A helical minibinder for a Cytophagales tetratricopeptide repeat protein

The target was a tetratricopeptide repeat protein from Cytophagales, or possibly one domain of it. Its site was a mostly helical surface near the C terminus of the chain shown.

Target sequence: MNQDRINQLKKFIEEDPNDPFPKYALALEHLKDNKTISRQLFEELLEKHPDYLGTYYHAAALFAELDEFDIAEDIYKRGIDQAKNQKDAHSLKELQSAYLNFQFEN

Starting binder: SEEEEEEEEEQILFYEYVLMVLDKVQKAVPKAGGSIASKRKIIKVLRILIKQIEKETDEIPLSEEIREKIEEILDILREILAELEAEAA

Predicted structure:
């Protein structure tokens, strides 16, 4: 866990709370050591920043790791729809591949 | 036109998705080995995927060439499904 980076990200969030990127980066910093914090940050990102495509892959993977399969499936589907709406072919392919893997593994 | 470019991109992205489905299925089947439970899981997922591809094939404006390629892949998926169903019966 990188406490200096965490503190810097928290400061960026205070300076611009409408920017999803520092919240997203903070959720990633906590993924290994504090899944409760990561879950809460991803839930906030999904609610307040549904157009931020970076969230969907990692949030769905976390919920699947936590055995929250119905939630993970919903997040994958929402991310795929959002990537289509934004015409982001790279995100679409990444999410489609991850969702297929999820379906065959779970 | 922008509409024509978007339709061409949509059908290409859909075709690439269908190829991805085939690739994932072809990798999943050998990993099941002789496990009936694993085969039944693949059967469940594959039925869903085939139904979704069939629906989108009817909804997305597809050139004749791309439609034919997708139908060829669907035939392969249907054959894999039928073989798994016979093995898991």
């Amino acid at each position: 866990m990188n406490q200096d980076r965490i503190n810097q990200l928290k400061k960026f969030i205070e300076e611009d709370p409408n920017d999803p990127f520092p919240k997203y980066a903070l959720a990633l910093e906590h993924l290994k050591d504090n899944k409760t914090i990561s879950r809460q940050l991803f839930e906030e990102l999904l609610e307040k920043h549904p157009d931020y495509l970076g969230t969907y892959y990692h949030a769905a993977a976390l919920f699947a790791e936590l055995d929250e399969f119905d939630i993970a499936e919903d997040i994958y589907k929402r991310g795929i729809d959002q990537a289509k709406n934004q015409k982001d072919a790279h995100s679409l392919k990444e999410l489609q591949s991850a969702y297929l893997n999820f379906q065959f593994e779970n | 036109s922008e509409e024509e470019e978007e339709e061409e991109e949509e059908q290409i992205l859909f075709y690439e998705y269908v190829l991805m489905v085939l690739d994932k299925v072809q990798k999943a089947v050998p990993k099941a080995g002789g496990s009936i439970a694993s085969k039944r899981k693949i059967i469940k997922v594959l039925r869903i995927l085939i139904k979704q591809i069939e629906k989108e094939t009817d909804e997305i404006p597809l050139s004749e060439e791309i439609r034919e390629k997708i139908e060829e892949i669907l035939d392969i998926l249907r054959e894999i499904l039928a073989e798994l169903e016979a093995e898991a019966a």

All structures and binding effects described here were predicted by computation, and none was measured.

In the starting binder's first helix, Glu16 formed a salt bridge with target Lys93, Met20 lay across the middle of the site, and Lys24 hydrogen-bonded to target Ser97 and Asn101. Its second helix brought Ile42, Val45 and Leu49 against target Phe104. Each trial made swaps in the best design so far, called the reference.

Trial 1. In this binder, p.Glu16Tyr with p.Met20Phe greatly reduced predicted binding. Binder Glu16 had paired with target Lys93, while Met20 had rested on target Lys93, Gln96, Ser97 and Leu100. The variant could not be placed reliably, so its contacts were unknown. Losing the charge, or putting a rigid ring where a flexible chain had fitted, might have been responsible. The starting design remained the reference.

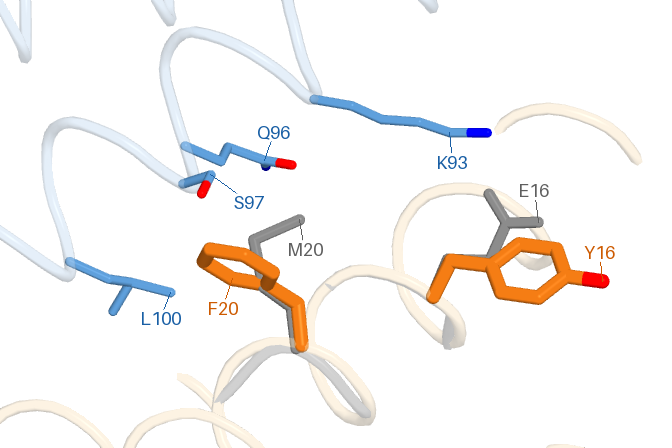
The swaps p.Met20Phe and p.Glu16Tyr laid onto the earlier pose, with old side chains gray, new ones orange, and target Lys93, Gln96, Ser97 and Leu100 blue. The close-ups each come from a single predicted structure, whose polar contacts are dashed; the text counts only contacts that most of the models share.

Trial 2. Binding was modelled for the p.Val25Thr and p.Leu49Tyr variant, and the result was a loss relative to the reference. Binder Val25 had leaned on target Phe104, which the more polar threonine only grazed. Tyr49 kept leucine's contact with target Leu100 and hydrogen-bonded to Gln103, but gave up Phe104, and binder Tyr17 left Leu100. The new bond apparently did not repay the lost nonpolar packing, and both swaps were dropped.

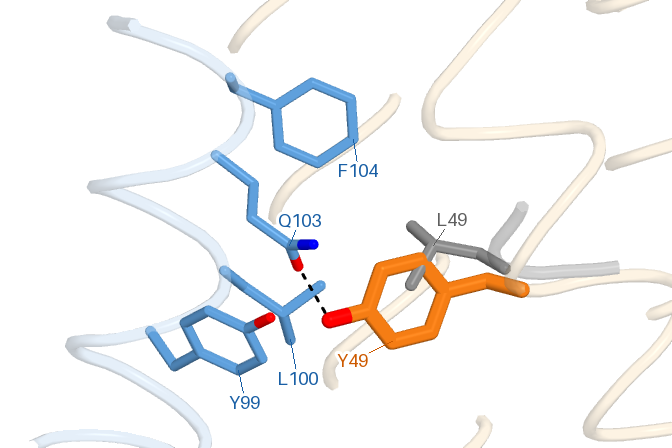
The swap p.Leu49Tyr beside target Tyr99, Leu100, Gln103 and Phe104.

Trial 3. When p.Glu9Leu and p.Leu49Asn were made, predicted recognition of the target improved. Position 9, in the first helix, had no lasting target contact before or after. Asn49 traded leucine's packing against target Leu100 and Phe104 for a hydrogen bond to Gln103, and binder Glu56 gained a salt bridge to target Lys84. Meanwhile binder Tyr17, Met20 and Val25 eased away from target Leu100, Lys93 and Phe104, respectively. A small amide may have let the second helix settle more favorably, although neither swap was tested alone. Both entered the new reference.

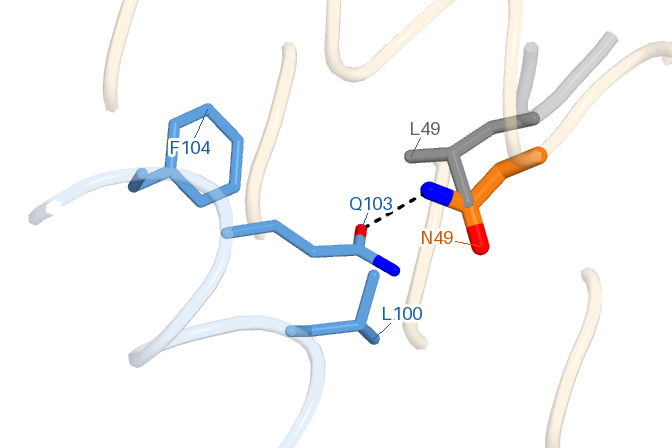
The swap p.Leu49Asn beside target Leu100, Gln103 and Phe104.

Trial 4. The model estimated that p.Lys41Leu with p.Ile42Val diminished binding. Both second-helix positions touched target Phe104 before and after, so the contacts did not explain the loss. Removing a positive charge near the target's acidic end, or trimming a nonpolar side chain, could have contributed. Neither swap was kept.

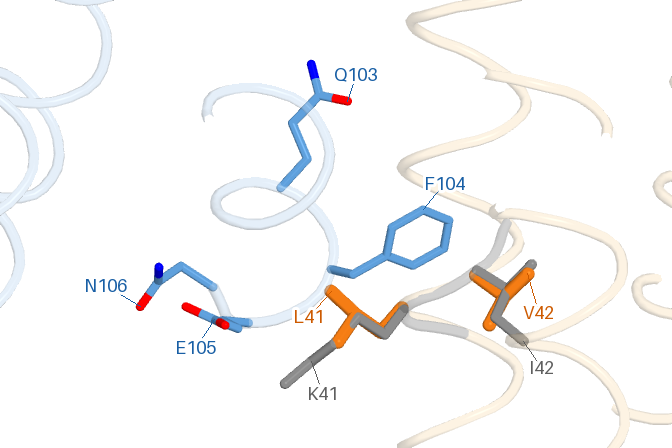
The swaps p.Lys41Leu and p.Ile42Val near target Gln103, Phe104, Glu105 and Asn106.

Trial 5. Introducing p.Lys44Arg and p.Asn49Phe sharply decreased the binder's predicted affinity. Binder Lys44 had only brushed target Asn106, whereas Asn49 had hydrogen-bonded to target Gln103. No dependable arrangement emerged for the variant. A phenyl ring cannot supply that bond, and the earlier tyrosine result also suggested that aromatic bulk suited position 49 poorly. The reference stood.

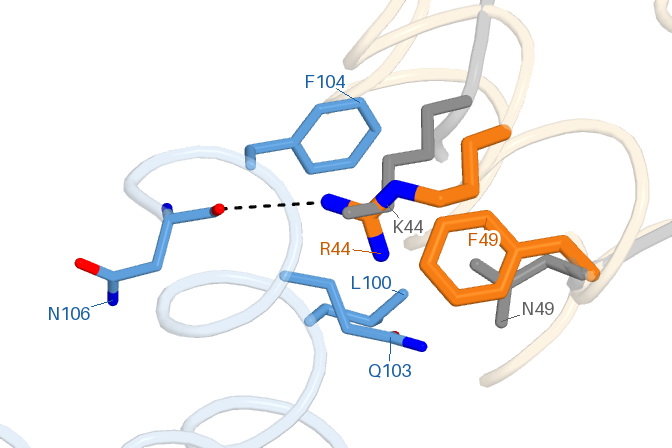
The swaps p.Asn49Phe and p.Lys44Arg with target Leu100, Gln103, Phe104 and Asn106.

Trial 6. In this binder, p.Val25Trp with p.Val45Met severely reduced computed binding. Binder Val25 had sat at the fringe of target Phe104, and Val45 had nestled against Gln103 and Phe104. The variant's position on the target was uncertain. Both replacements were larger than valine and may have crowded the space around the target's ring. They were discarded.

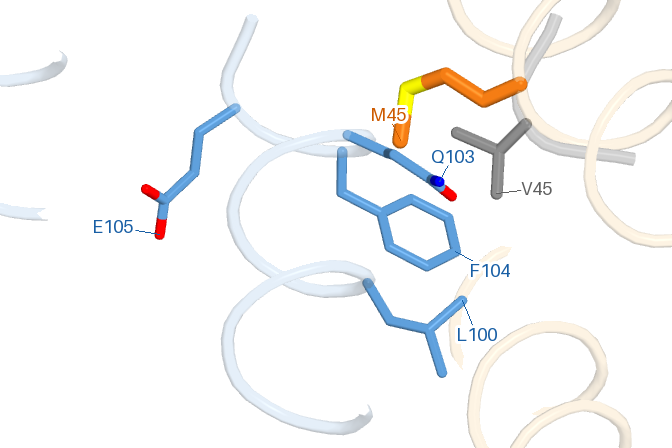
The swap p.Val45Met laid onto the earlier pose, with target Leu100, Gln103, Phe104 and Glu105.

Trial 7. For the p.Glu16Tyr and p.Glu56Trp variant, the result was a large loss of predicted binding. The binder's glutamates had formed salt bridges with target Lys93 and Lys84, respectively, from separate helices. Neutral aromatic side chains could not reproduce those charge pairs, which may explain why no convincing complex was found. The cost of each swap remained unresolved, and neither was retained.

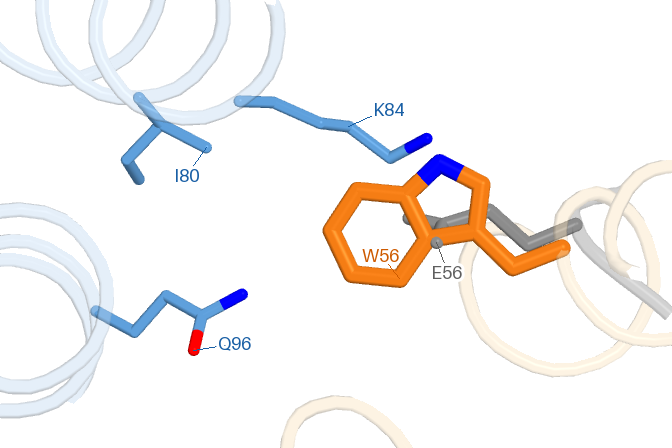
The swap p.Glu56Trp near target Ile80, Lys84 and Gln96.

Trial 8. Once p.Ile12Lys and p.Tyr17Phe were made, modelled recognition improved. Both lay in the first helix. Position 12 made no persistent target contact in either form, and Phe17 rested on target Gln96 as tyrosine had, suggesting that the hydroxyl was dispensable. The contacts did not reveal the source of the gain. Both swaps were carried forward into the reference.

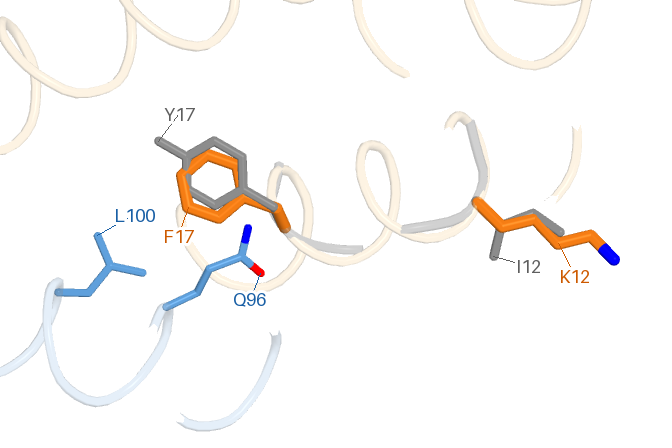
The swaps p.Tyr17Phe and p.Ile12Lys with target Gln96 and Leu100.

Trial 9. The model estimated that p.Leu13Asn with p.Glu16Asp scarcely changed binding. In the first helix, Leu13 had covered target Ala89 and Leu92, while asparagine reached only Leu92. Asp16 lay against target Lys93 and preserved the salt bridge, though binder Lys12 now brought a like charge near that lysine. The shorter acid seemed adequate, but the reference was kept.

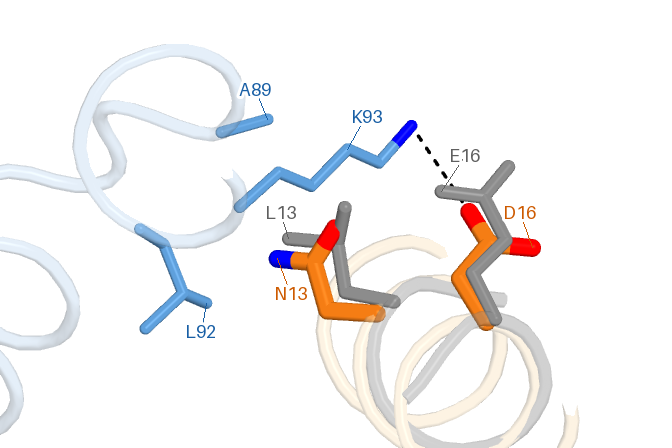
The swaps p.Leu13Asn and p.Glu16Asp beside target Ala89, Leu92 and Lys93.

Trial 10. Introducing p.Leu13Asn and p.Ala37Pro left predicted affinity about the same. Binder Asn13 again held target Leu92 and released Ala89. Position 37, early in the second helix, had no regular target partner as either residue. Proline is often tolerated near the start of a helix, which may have applied here. Neither swap was adopted.

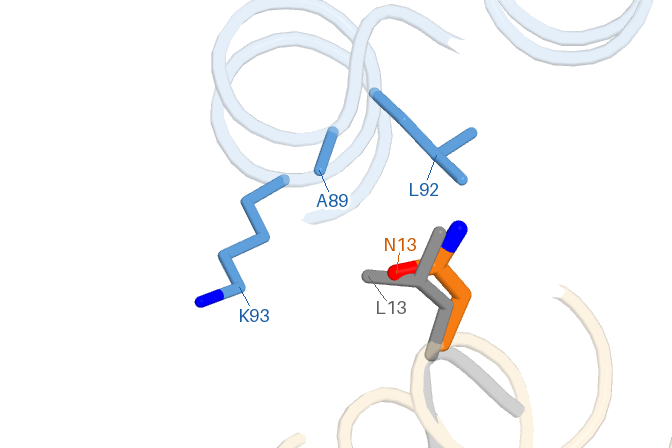
The swap p.Leu13Asn with target Ala89, Leu92 and Lys93.

Trial 11. With p.Glu5Ala and p.Ser38Lys in place, computed recognition continued essentially unaltered. These positions, in the first and second helices, did not steadily engage the target before or after. Binder Lys41 gained a hydrogen bond to the backbone of target Asn106, but a bond to a potentially mobile chain end may have been worth little. The reference did not change.

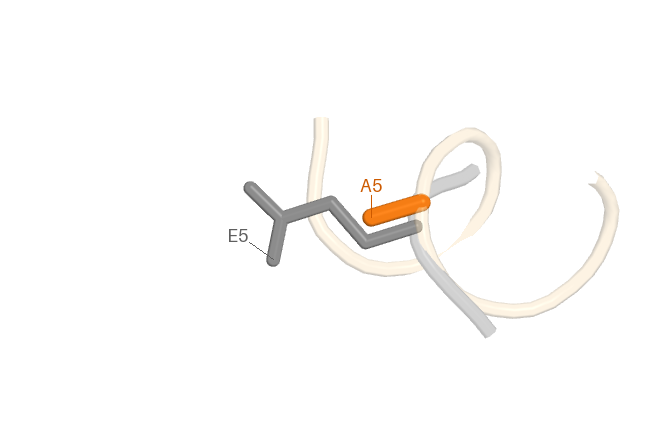
The swap p.Glu5Ala, with no target residue near enough to be drawn.

Trial 12. In this binder, p.Ala28Val with p.Glu83Asn did not appreciably alter predicted binding. Val28, in the first helix, met target Phe104 as alanine had, while binder Lys24 lost touch with that ring, so the extra bulk may merely have redistributed the packing. Position 83, in the third helix, stayed outside the interface. The swaps were set aside.

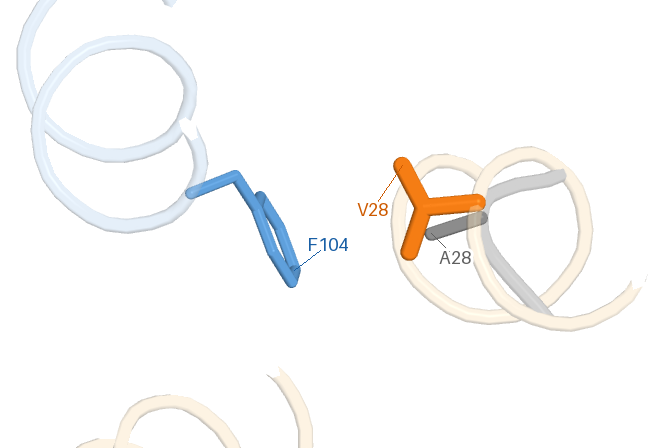
The swap p.Ala28Val beside target Phe104.

Trial 13. Binding was computed for the p.Glu6Asp and p.Leu13Asn variant, and the result was near parity with the reference, which was retained. Asp6, early in the first helix, kept glutamate's contact with target Lys87. Asn13 again touched target Leu92 without Ala89, and binder Phe17 gained contact with target Leu100. The recurring tolerance of asparagine suggested that covering Ala89 mattered little.

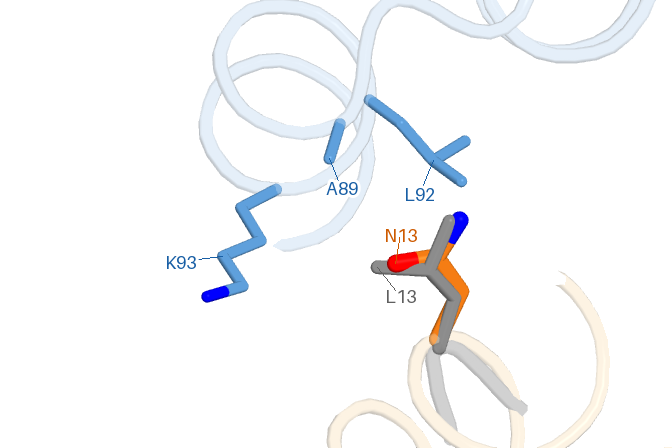
The swap p.Leu13Asn near target Ala89, Leu92 and Lys93.

Trial 14. The model estimated that p.Glu16Asp with p.Asp58Lys left binding much as it was. Binder Asp16 again lay against target Lys93 and maintained the salt bridge, implying that charge mattered more than reach. The charge reversal at position 58, in the second helix, neither made nor broke a stable target contact. Neither swap went forward.

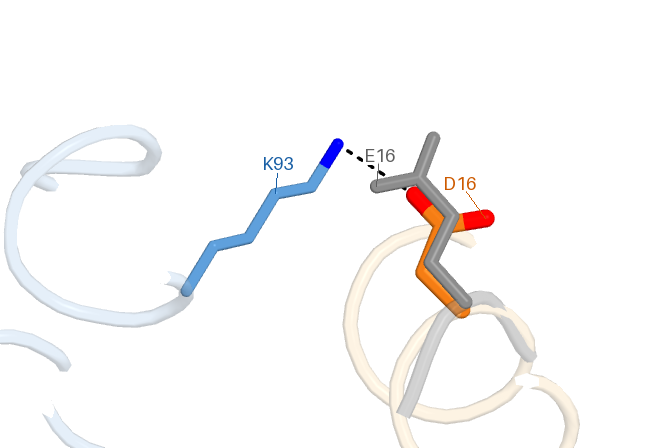
The swap p.Glu16Asp beside target Lys93.

Trial 15. Introducing p.Val25Trp and p.Val45Met, this time into the current reference, greatly decreased predicted affinity. The binder sat differently on the target. Trp25 lacked even valine's glancing contact with target Phe104, and Met45 left Gln103 and Phe104 to skim target Glu15. This displacement supported the inference that the larger pair did not fit the original site. The reference stayed.

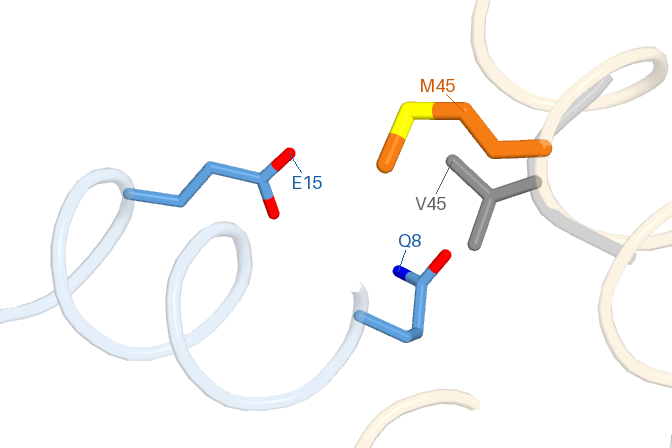
The swap p.Val45Met with target Gln8 and Glu15, the earlier binder laid onto the variant's pose.

Trial 16. In this binder, p.Glu6Phe with p.Glu16Gln strongly reduced modelled binding. Phe6 still lay against target Lys87, but Gln16 lost the salt bridge to target Lys93 and found no steady partner. Because glutamine resembles glutamate in size but lacks its charge, the missing charge was the likelier cause, although Phe6 could have contributed. Both swaps were rejected.

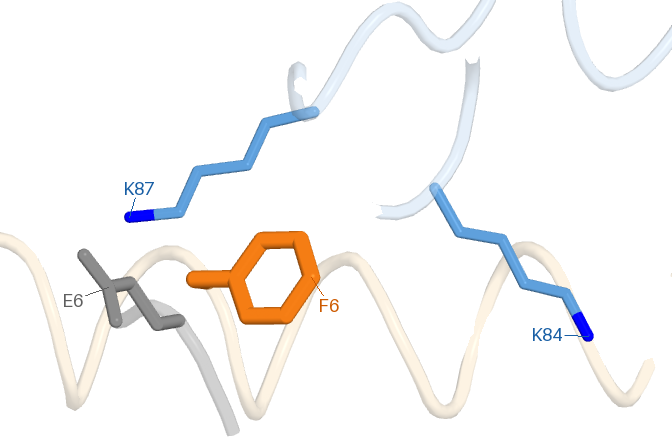
The swap p.Glu6Phe near target Lys84 and Lys87.

Trial 17. For the p.Leu13Ile and p.Lys24Met variant, predicted binding fell far below that of the reference. Ile13 preserved the contacts with target Ala89 and Leu92. Binder Lys24 had hydrogen-bonded to target Ser97 and Asn101 while lying along Leu100 and Phe104. Methionine touched Leu100, Asn101 and Phe104 but made neither bond, and binder Met20 slipped off target Gln96. Losing lysine's polar tip was the more plausible cause. Neither swap was kept.

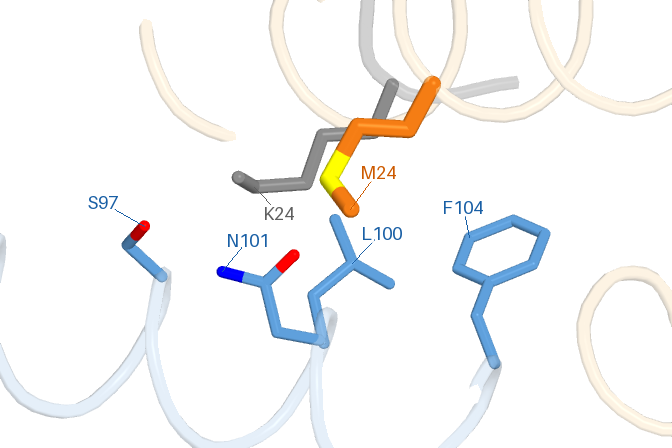
The swap p.Lys24Met with target Ser97, Leu100, Asn101 and Phe104.

Trial 18. When p.Met20Ile and p.Glu83Asp were made, predicted recognition deteriorated severely. Binder Met20 had spanned target Gln96, Ser97 and Leu100, whereas Glu83 had been outside the interface. The variant could not be positioned with confidence. Isoleucine, shorter and branched near the backbone, probably could not follow the surface as methionine did. The reference held.

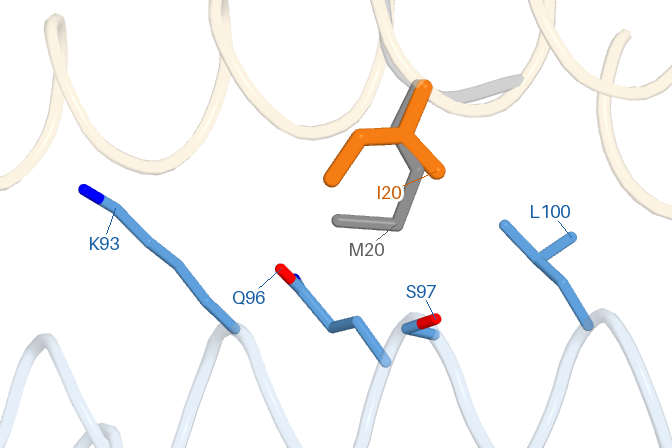
The swap p.Met20Ile laid onto the earlier pose, with target Lys93, Gln96, Ser97 and Leu100.

Trial 19. The model estimated that p.Val45Leu with p.Glu56Gln greatly diminished binding. Binder Val45 had fitted against target Gln103 and Phe104, and Glu56 had paired with target Lys84. The variant gave no trustworthy geometry. Added bulk at 45 and lost charge at 56 each echoed earlier losses, but their effects could not be separated. Both swaps were dropped.

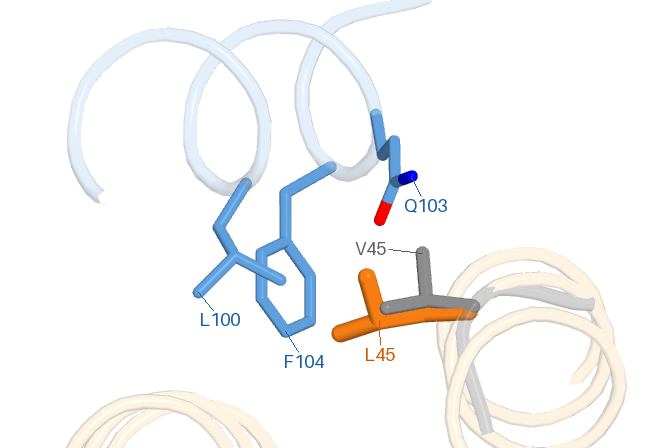
The swap p.Val45Leu laid onto the earlier pose, with target Leu100, Gln103 and Phe104.

The best design was the reference established in trial 8, carrying p.Glu9Leu, p.Ile12Lys, p.Tyr17Phe and p.Leu49Asn. Its predicted binding was far better than that of the start, and its interface was modelled with confidence.

Final binder: SEEEEEEELEQKLFYEFVLMVLDKVQKAVPKAGGSIASKRKIIKVLRINIKQIEKETDEIPLSEEIREKIEEILDILREILAELEAEAA

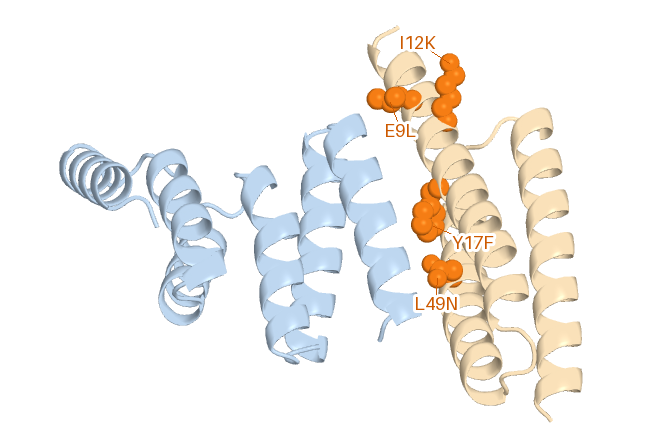
The whole final complex, with the target pale blue, the binder pale orange and side chains that differ from the start as orange spheres.

Since swaps came in pairs, the preferences of single positions remained inferences. On the binder's first helix, the predictions favored an acid at 16, either glutamate or aspartate, facing target Lys93. They also favored a flexible methionine at 20 across target Gln96, Ser97 and Leu100, and a lysine at 24 bonding to target Ser97 and Asn101. Binder Phe17, Val21 and Ala28 added packing on target Gln96, Leu100 and Phe104, respectively. On the second helix, the predictions favored Lys41 and a compact Val45 beside target Phe104, a small amide at 49 for target Gln103, and an acid at 56 for target Lys84.

The edges of the interface tolerated aspartate at 6, asparagine at 13 and valine at 28. The predictions argued against neutralizing the bridging acids, removing the polar tip at 24, placing a ring or an early branch at 20, and adding bulk at 25, 45 or 49 around target Gln103 and Phe104.